Q: How does a binder grip a surface that mixes greasy side chains, charged helices and a strand whose backbone needs hydrogen-bond partners? That is the problem posed by this target, a GDSL-type esterase/lipase family protein from Burkholderiales.

The target sequence is: STVIWMQGVNDFSENGWASLDEVIQGMTGAIAKLREWVSGVRIIGATLTTAYGSTSAAHGSLEQDNKRKALNDFIRSSQLFDGYVDFDLATRDPASGKLQKQFVPDSTIGGPGDGVHPNRAGYQAMGKAIDLEMLLNPGAK

The starting minibinder is: NKKKYKVIIMFRDEDGKIGMIPVNLKLDTEKKDFDIKEKVFNANKKIKKKFKKLAKELKKEGKEMLKEGVSPEEVAKYALARLLQQ

Modelled complex:
């Protein structure tokens, strides 16, 4: 079976990331247990999209963005994952570090957007980063 | 022409507990129909309610995208992106 690891459910609280090390250790431990329980499981990570410059006190600051970028580097490079989907790259403006401006208005929260939730075009760009063959074919890679 | 996609989304909640969401996406390009079935295991009611609401929204959005001519593969990818960035 193919599992996509969704990092970000814990981001719904103001304390989303206690520390980078704590997040990585928790992720490492949980994935190790999954591999023990399900022999041959494929585990795909997904990088976290930027909230830098948004009004979110928990996620909009440079400090929180640095933690996100470091976690994303871990997701891209770690042997913990069998592969990854780079949602961060798909949606970020490399010059500003914010969501690409065309992805911000008319988001899922409506109106001019909050700089955190992308609009339909943003989610379609994220979708293009997904390799369905990689996800659905256990022999791929 | 019908397409089916199955994946399992896994996450670690705020208490360190591992939740699991088997997702089944079904698309019918001839009828412009899209269905999503999900069931959330080992998660609190808030998380279960969130994903149930999202699945209802995606069912509607997926049908609209198919009517606009978006390919089944792109609709499935869109739905997965929406589910994975919650």
């Amino acid at each position: 079976s193919t599992v996509i690891w969704m990092q970000g459910v814990n981001d719904f609280s103001e304390n989303g990331w206690a520390s980078l090390d704590e997040v990585i250790q928790g992720m490492t431990g949980a994935i190790a247990k999954l591999r023990e329980w399900v022999s041959g499981v494929r585990i795909i990570g997904a990088t976290l999209t930027t909230a830098y410059g948004s009004t979110s006190a928990a996620h909009g600051s440079l400090e929180q963005d640095n933690k996100r970028k470091a976690l994303n580097d871990f997701i891209r490079s770690s042997q913990l994952f069998d592969g990854y989907v780079d949602f961060d790259l798909a949606t970020r403006d490399p010059a500003s570090g914010k969501l690409q401006k065309q992805f911000v208005p008319d988001s899922t929260i409506g109106g001019p957007g909050d700089g955190v939730h992308p609009n339909r075009a943003g989610y379609q760009a994220m979708g293009k980063a997904i390799d369905l063959e990689m996800l659905l074919n256990p022999g791929a890679k | 022409n019908k397409k089916k996609y199955k994946v399992i989304i896994m996450f670690r909640d705020e208490d360190g507990k591992i939740g699991m969401i088997p997702v089944n996406l079904k698309l019918d390009t001839e009828k412009k129909d899209f269905d999503i079935k999900e069931k959330v295991f080992n998660a609190n009611k808030k998380i279960k309610k969130k994903f149930k609401k999202l699945a209802k929204e995606l069912k509607k959005e997926g049908k609209e995208m198919l009517k606009e001519g978006v390919s089944p593969e792109e609709v499935a990818k869109y739905a997965l992106a929406r589910l994975l960035q919650q």

A: Nothing here is measured: the structures are predicted, and each effect comes from comparing how the modelled interfaces rate. Every candidate is made from, and judged against, the best design so far, called the reference. At the start, the binder's first strand pairs with the target strand around I4, and its second helix lies against target Y123 and M126.

Q: What do the binder mutations M65Y/A81F do?

A: This candidate is expected to be a far weaker binder. In the second helix, A81 touches target M126, while F81 also reaches T49, F87 and P118. Binder Y65, in the first helix, trades target Q124 for Y123, and binder Y78 loses target R120 and Q124. The added bulk may unseat the second helix.

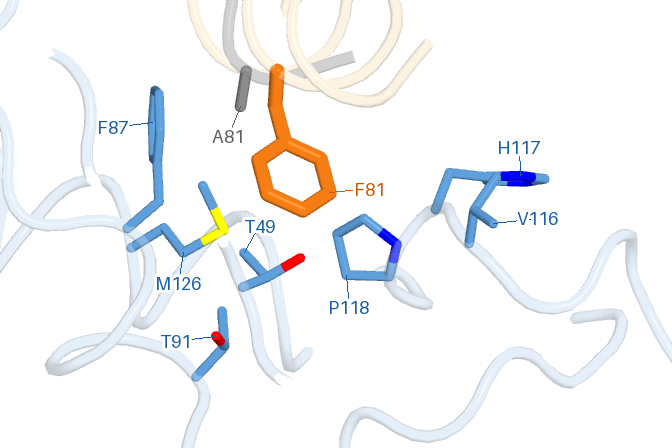
A81F among target T49, F87, P118 and M126, with the old side chain gray, the new one orange and target residues blue. Only one of the repeated predictions is pictured each time, with dashes for its possible hydrogen bonds; the text goes by what most predictions agree on, which may be fewer bonds.

Q: And Y78Q/L84M, both in the second helix?

A: A weaker binder is expected. M84 keeps the leucine's contacts with target I4 and F87, whereas Q78 holds target Y123 and Q124 but loses R120. The missing aromatic surface is a plausible cause, though the mutations are not separated.

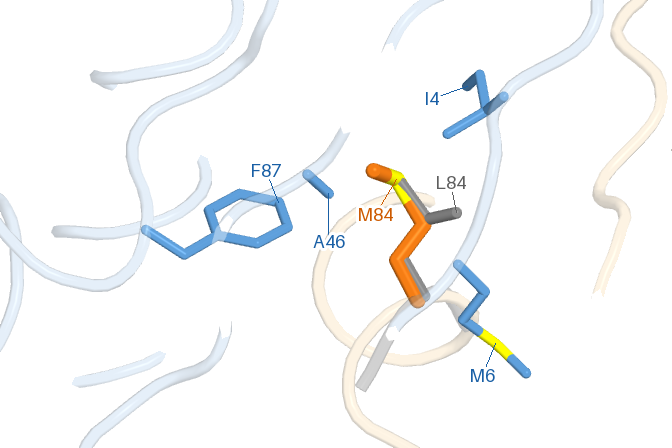
L84M beside target I4, M6, A46 and F87.

Q: How does A81P/R82G fare?

A: It is predicted to bind far more weakly. P81 adds target F87 and I130, but G82 gives up most of the arginine's packing on target T108 and Y123. The binder shifts, and its first strand loses side-chain contacts. Proline and glycine both tend to destabilize helices, which may explain this.

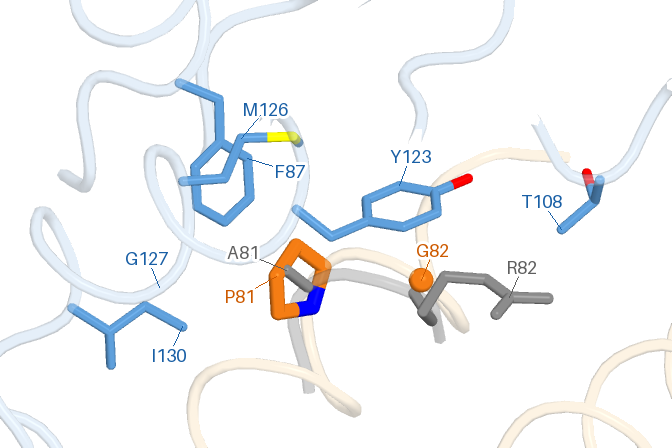
A81P/R82G with target F87, T108, Y123, M126 and I130.

Q: What about E14D/L84A?

A: Expected binding is about the same, so the reference stays. The binder's loop residue 14, previously free, hydrogen-bonds to target S13 but sits near the like charge of target E14. A84 keeps target F87 and exchanges I4 for W5 and Q7. Gains and losses may cancel.

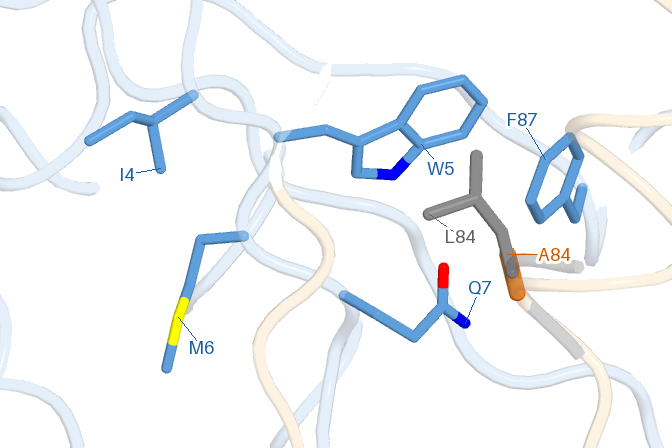
L84A near target I4, W5, Q7 and F87.

Q: And the same alanine in R12L/L84A?

A: Again, the candidate is expected to be a comparable binder. In the first strand, residue 12 keeps target G26 and swaps W5 for M27, while A84 touches only target F87. Both alanine candidates suggest that the full leucine is dispensable at 84.

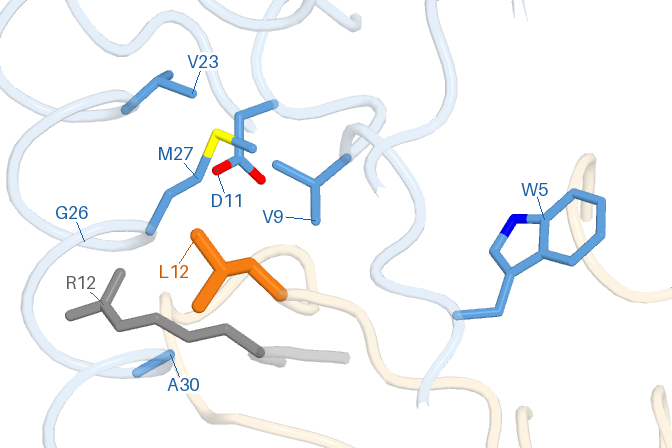
R12L beside target W5, G26 and M27.

Q: What happens with F11I/R82F?

A: The prediction is a weaker binder. F82 still lies against target T108 and Y123, but binder residues 9 and 11 lose target M6, and binder M10 loses target L34. Either looser strand packing or removal of the arginine's charge could be responsible.

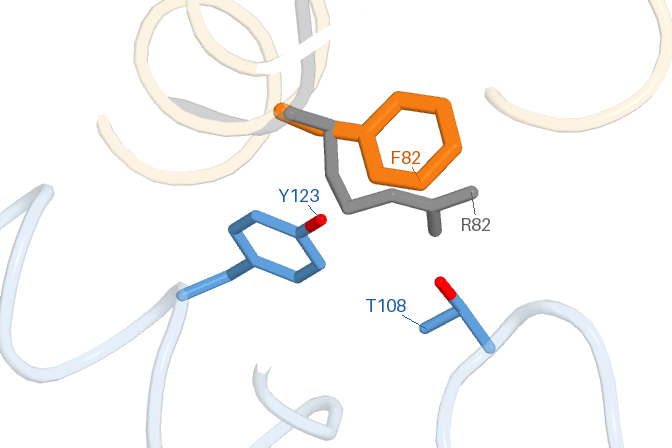
R82F with target T108 and Y123.

Q: What comes of A81M/L84Y?

A: This one is expected to be a much weaker binder. M81 spreads from target M126 to F87, Y123 and I130. Y84 leaves target I4, reaches M6, A46 and M126, and hydrogen-bonds to the T47 backbone. Meanwhile binder Y78 loses target Q124, so the extra contacts may reflect crowding more than fit.

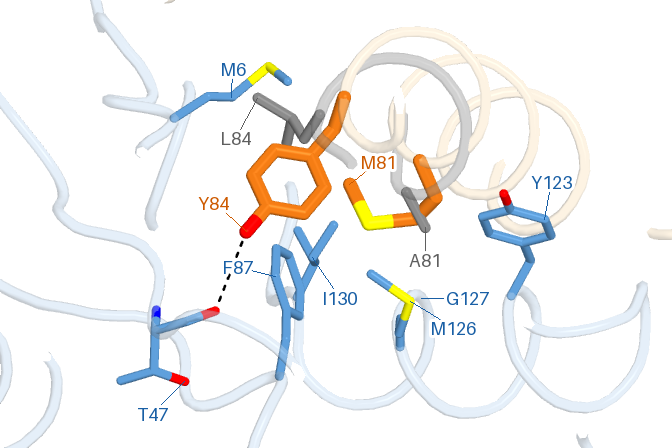
A81M/L84Y among target M6, T47, F87, Y123 and M126.

Q: Does R12Q/I18P change anything?

A: Little change in binding is predicted. Q12 keeps target W5, loses G26 and hydrogen-bonds to Q7. In the binder's second strand, P18 loses the isoleucine's contact with target A30, which seems to contribute little in this reference.

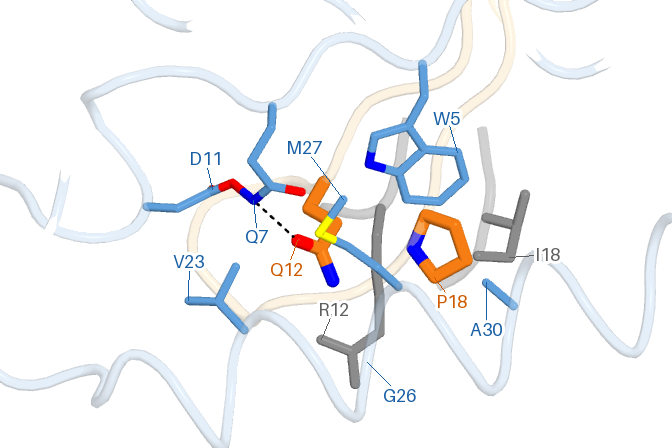
R12Q/I18P near target W5, Q7, G26 and A30.

Q: And two prolines, M10P/I18P?

A: The expectation is a binder of similar strength. Binder M10 touches target V3, W5 and L34 and makes backbone hydrogen bonds with I4 and M6; P10 retains only W5. P18 again loses target A30. Binder M20 picks up target L34, but the contacts do not really explain why the lost pairing is tolerated.

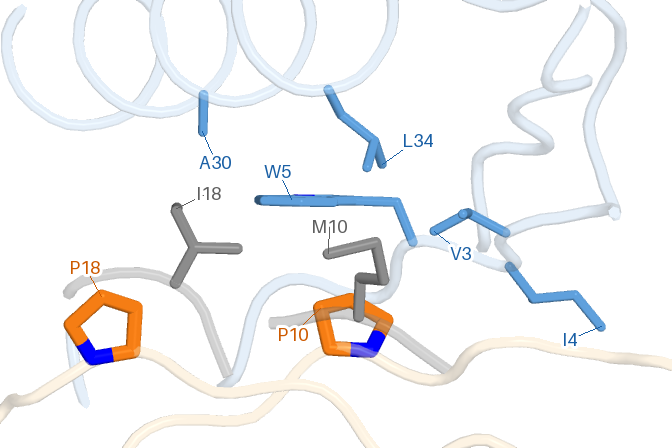
M10P/I18P with target V3, I4, W5, A30 and L34.

Q: Where does E74F/L83Q land?

A: It is expected to be a weaker binder. Binder E74, in the second helix, forms a salt bridge with target K128, whereas phenylalanine merely rests against it. Residue 83 only grazes target M6 either way. The lost charge pair is the likelier cause, despite a new one between binder E61 and target R120.

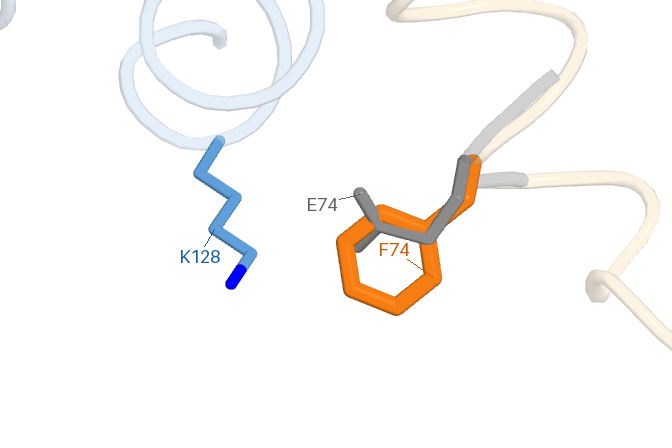
E74F beside target K128.

Q: What is the effect of L80K/R82I?

A: Far weaker binding is predicted. Binder L80 brushes target I130, L132 and L135, a greasy patch poorly suited to lysine, and K80 brushes only I130. I82 keeps target Y123 but loses T108. The binder moves, with Y5 and V7 losing their hydrophobic contacts, so the disturbance appears to spread from helix to strand.

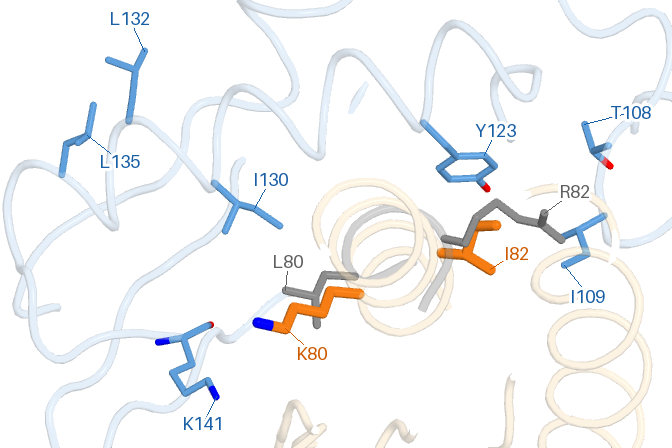
L80K/R82I near target T108, Y123, I130, L132 and L135.

Q: How about F51E/K77M?

A: Neither a stronger nor a weaker binder is expected. Binder F51, in the first helix, has only a marginal contact with target M6 to lose. M77 stays against target G127 and I130 but gives up L132 and the lysine's hydrogen bond to the I130 backbone, apparently at little cost.

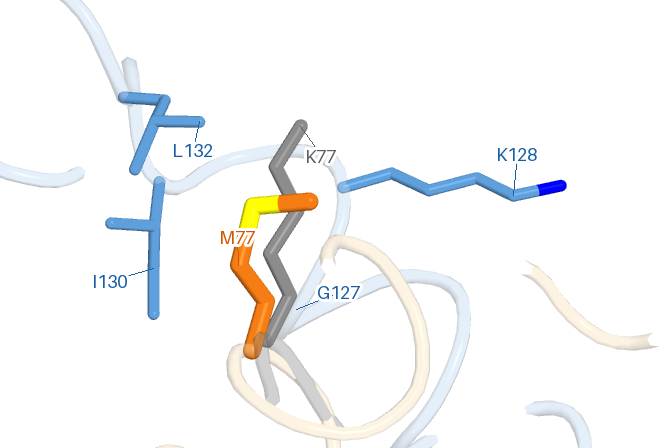
K77M with target G127, I130 and L132.

Q: What does M10A/Q85D do?

A: This candidate is expected to be a stronger binder, and it becomes the reference. A10 keeps the backbone pairing and target W5 while releasing V3 and L34, and binder I18 gains target K33, L34 and W37. Just past the second helix, D85 loses target T49 but adds a hydrogen bond to Y123. The smaller residue 10 may let the second strand settle closer, and the new bond may anchor the helix end, but neither mutation can be credited alone.

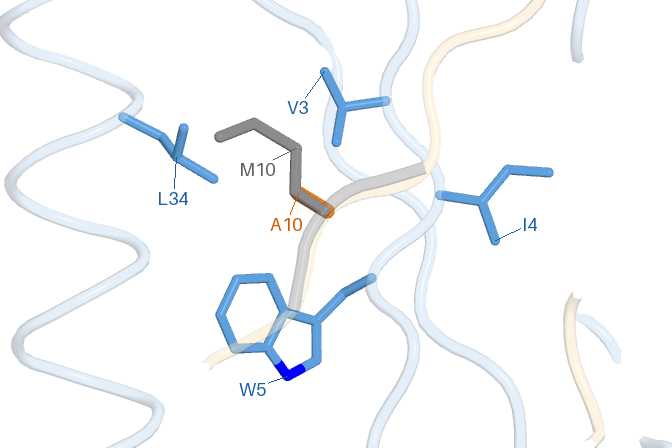
M10A beside target V3, I4, W5 and L34.

Q: From that reference, what about F11V/M65P?

A: A far weaker binder is expected. In the reference, binder F11 touches target M6 and binder M65 touches target Q124. The candidate cannot be placed reliably, so its contacts are unknown. Proline may disrupt the first helix, and valine may cover M6 poorly.

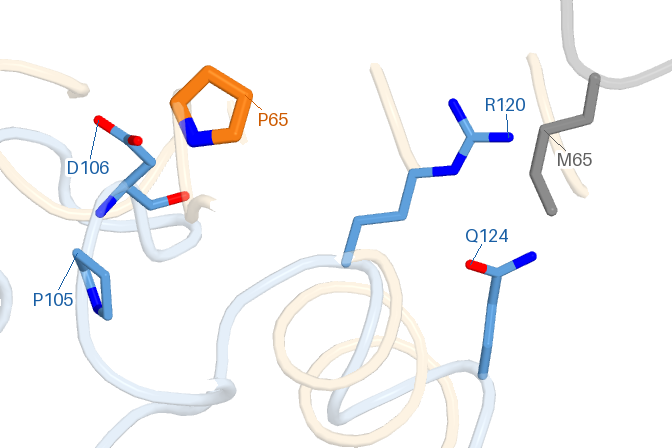
M65P overlaid on the reference pose, near target P105, D106, R120 and Q124.

Q: And K6L/E74D?

A: Predicted binding holds about level. Binder residue 6 only skims target L136 as either lysine or leucine. D74 preserves the salt bridge with target K128, which suggests, alongside the phenylalanine candidate, that charge matters more there than length.

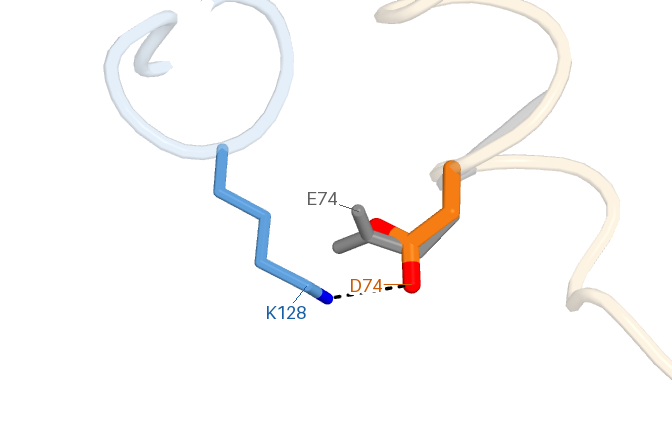
E74D beside target K128.

Q: What if the pair is M65F/E74D?

A: That too is expected to be a similar binder. D74 again pairs with target K128, F65 adds target R120 to its Q124 contact, and binder E64 forms a salt bridge with R120. Since a ring is tolerated at 65, A81F looks the likelier culprit in M65Y/A81F.

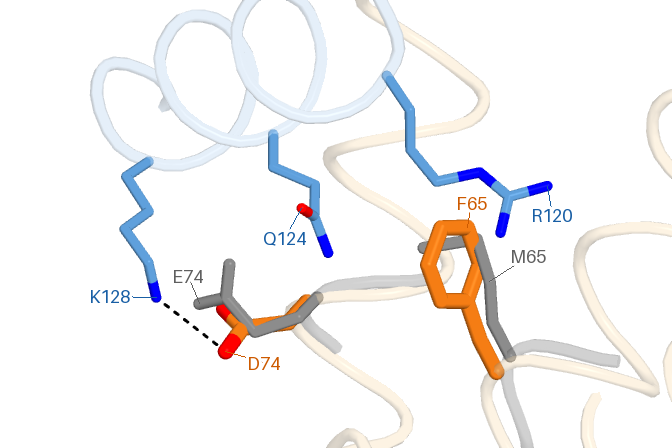
M65F/E74D with target R120, Q124 and K128.

Q: How does I8V/I9A compare?

A: It is predicted to bind about as well as the reference, which stays. V8 keeps its contact with target V3 and its backbone bond with I4, and A9 still reaches target M6. This stretch of strand seems not to need large side chains.

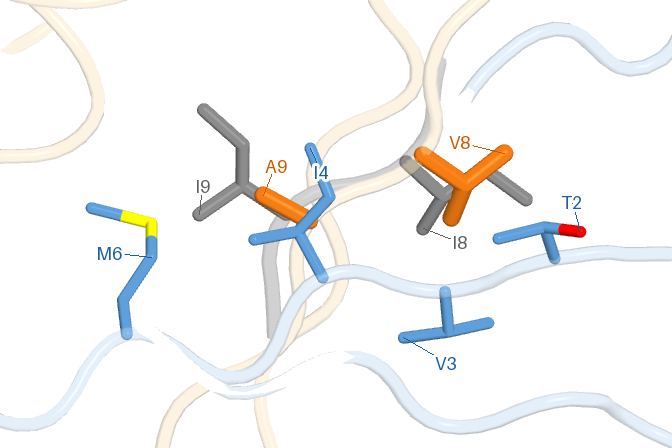
I8V/I9A along target T2, V3, I4 and M6.

Q: What follows from M65K/A81R?

A: Expected binding is much weaker. The reference sets binder M65 against target Q124 and binder A81 against target F87 and M126, but no trustworthy arrangement emerges for the candidate. Arginine is probably too large and polar for that recess, and K65 may be repelled by target R120.

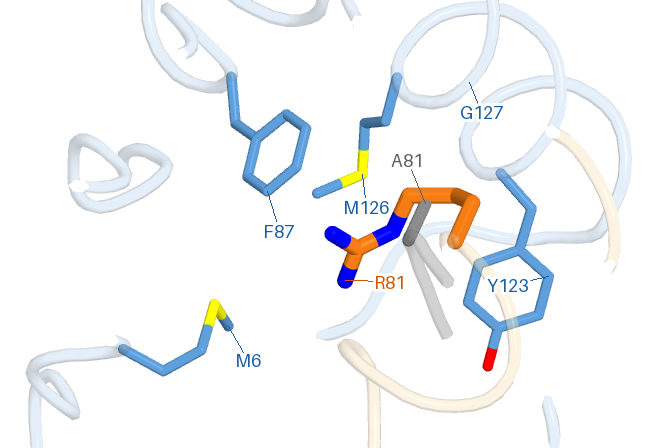
A81R overlaid on the reference pose, among target M6, F87, Y123 and M126.

Q: And I8T/D33T?

A: A stronger binder is expected, and both mutations are kept. T8 retains target V3 and the backbone bond with I4, and adds one with T2. Binder residue 33, in the third strand, has no stable target contact before or after. Elsewhere, binder L80 takes over from K77 in packing against target I130, and binder Q86 reaches target M6. Threonine suits strands, which could help at either position, but the contacts do not settle the cause.

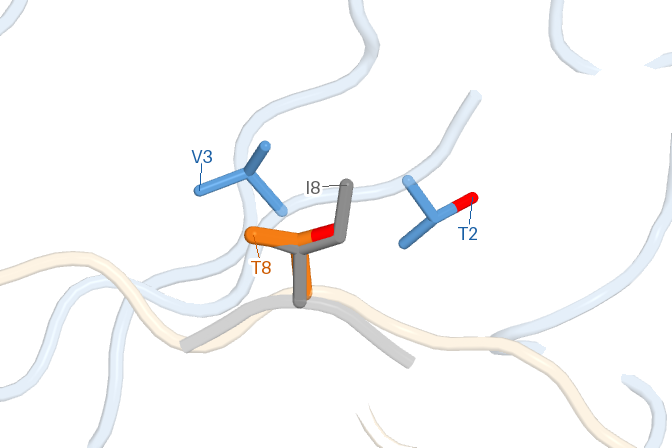
I8T beside target T2 and V3.

Q: Which design comes out best overall?

A: The one carrying I8T/M10A/D33T/Q85D, which is expected to be a stronger binder than the start and has a confidently predicted interface.

Its sequence is: NKKKYKVTIAFRDEDGKIGMIPVNLKLDTEKKTFDIKEKVFNANKKIKKKFKKLAKELKKEGKEMLKEGVSPEEVAKYALARLLDQ

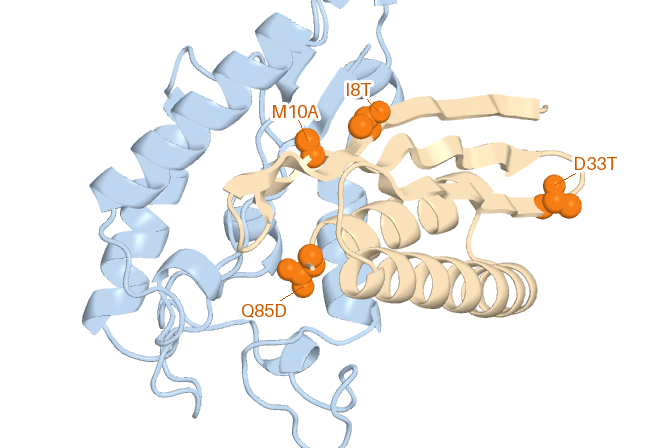
The whole final complex, with the target pale blue, the binder pale orange and the side chains of I8T/M10A/D33T/Q85D as orange spheres.

Q: So what does this target want from a binder?

A: The predictions favor a strand paired with target T2, I4 and M6, plus a helix seated closely against target F87, Y123 and M126. Because the mutations come in pairs, each preference is an inference.

On the binder's strand, modest side chains suffice at 8 to 10, with threonine at 8 and alanine at 10 in the best design. There, binder I18 covers target A30, K33, L34 and W37, and binder F11 rests on target M6.

Along the binder's helix, the favored pattern is an acid at 74 for target K128, tyrosine at 78 across target R120, Y123 and Q124, and leucine at 80 by target I130. It continues with alanine at 81 against target M126, then arginine at 82 and aspartate at 85, both meeting target Y123. Binder positions 12 and 77 look more forgiving, and 84 accepts alanine.

The predictions disfavor proline or glycine in the binder's helices, positive charge at 80, and replacing F11 or R82. Above all, they disfavor bulk at 81: every candidate that replaces this alanine is expected to be a far weaker binder, even when the new side chain touches more of the target.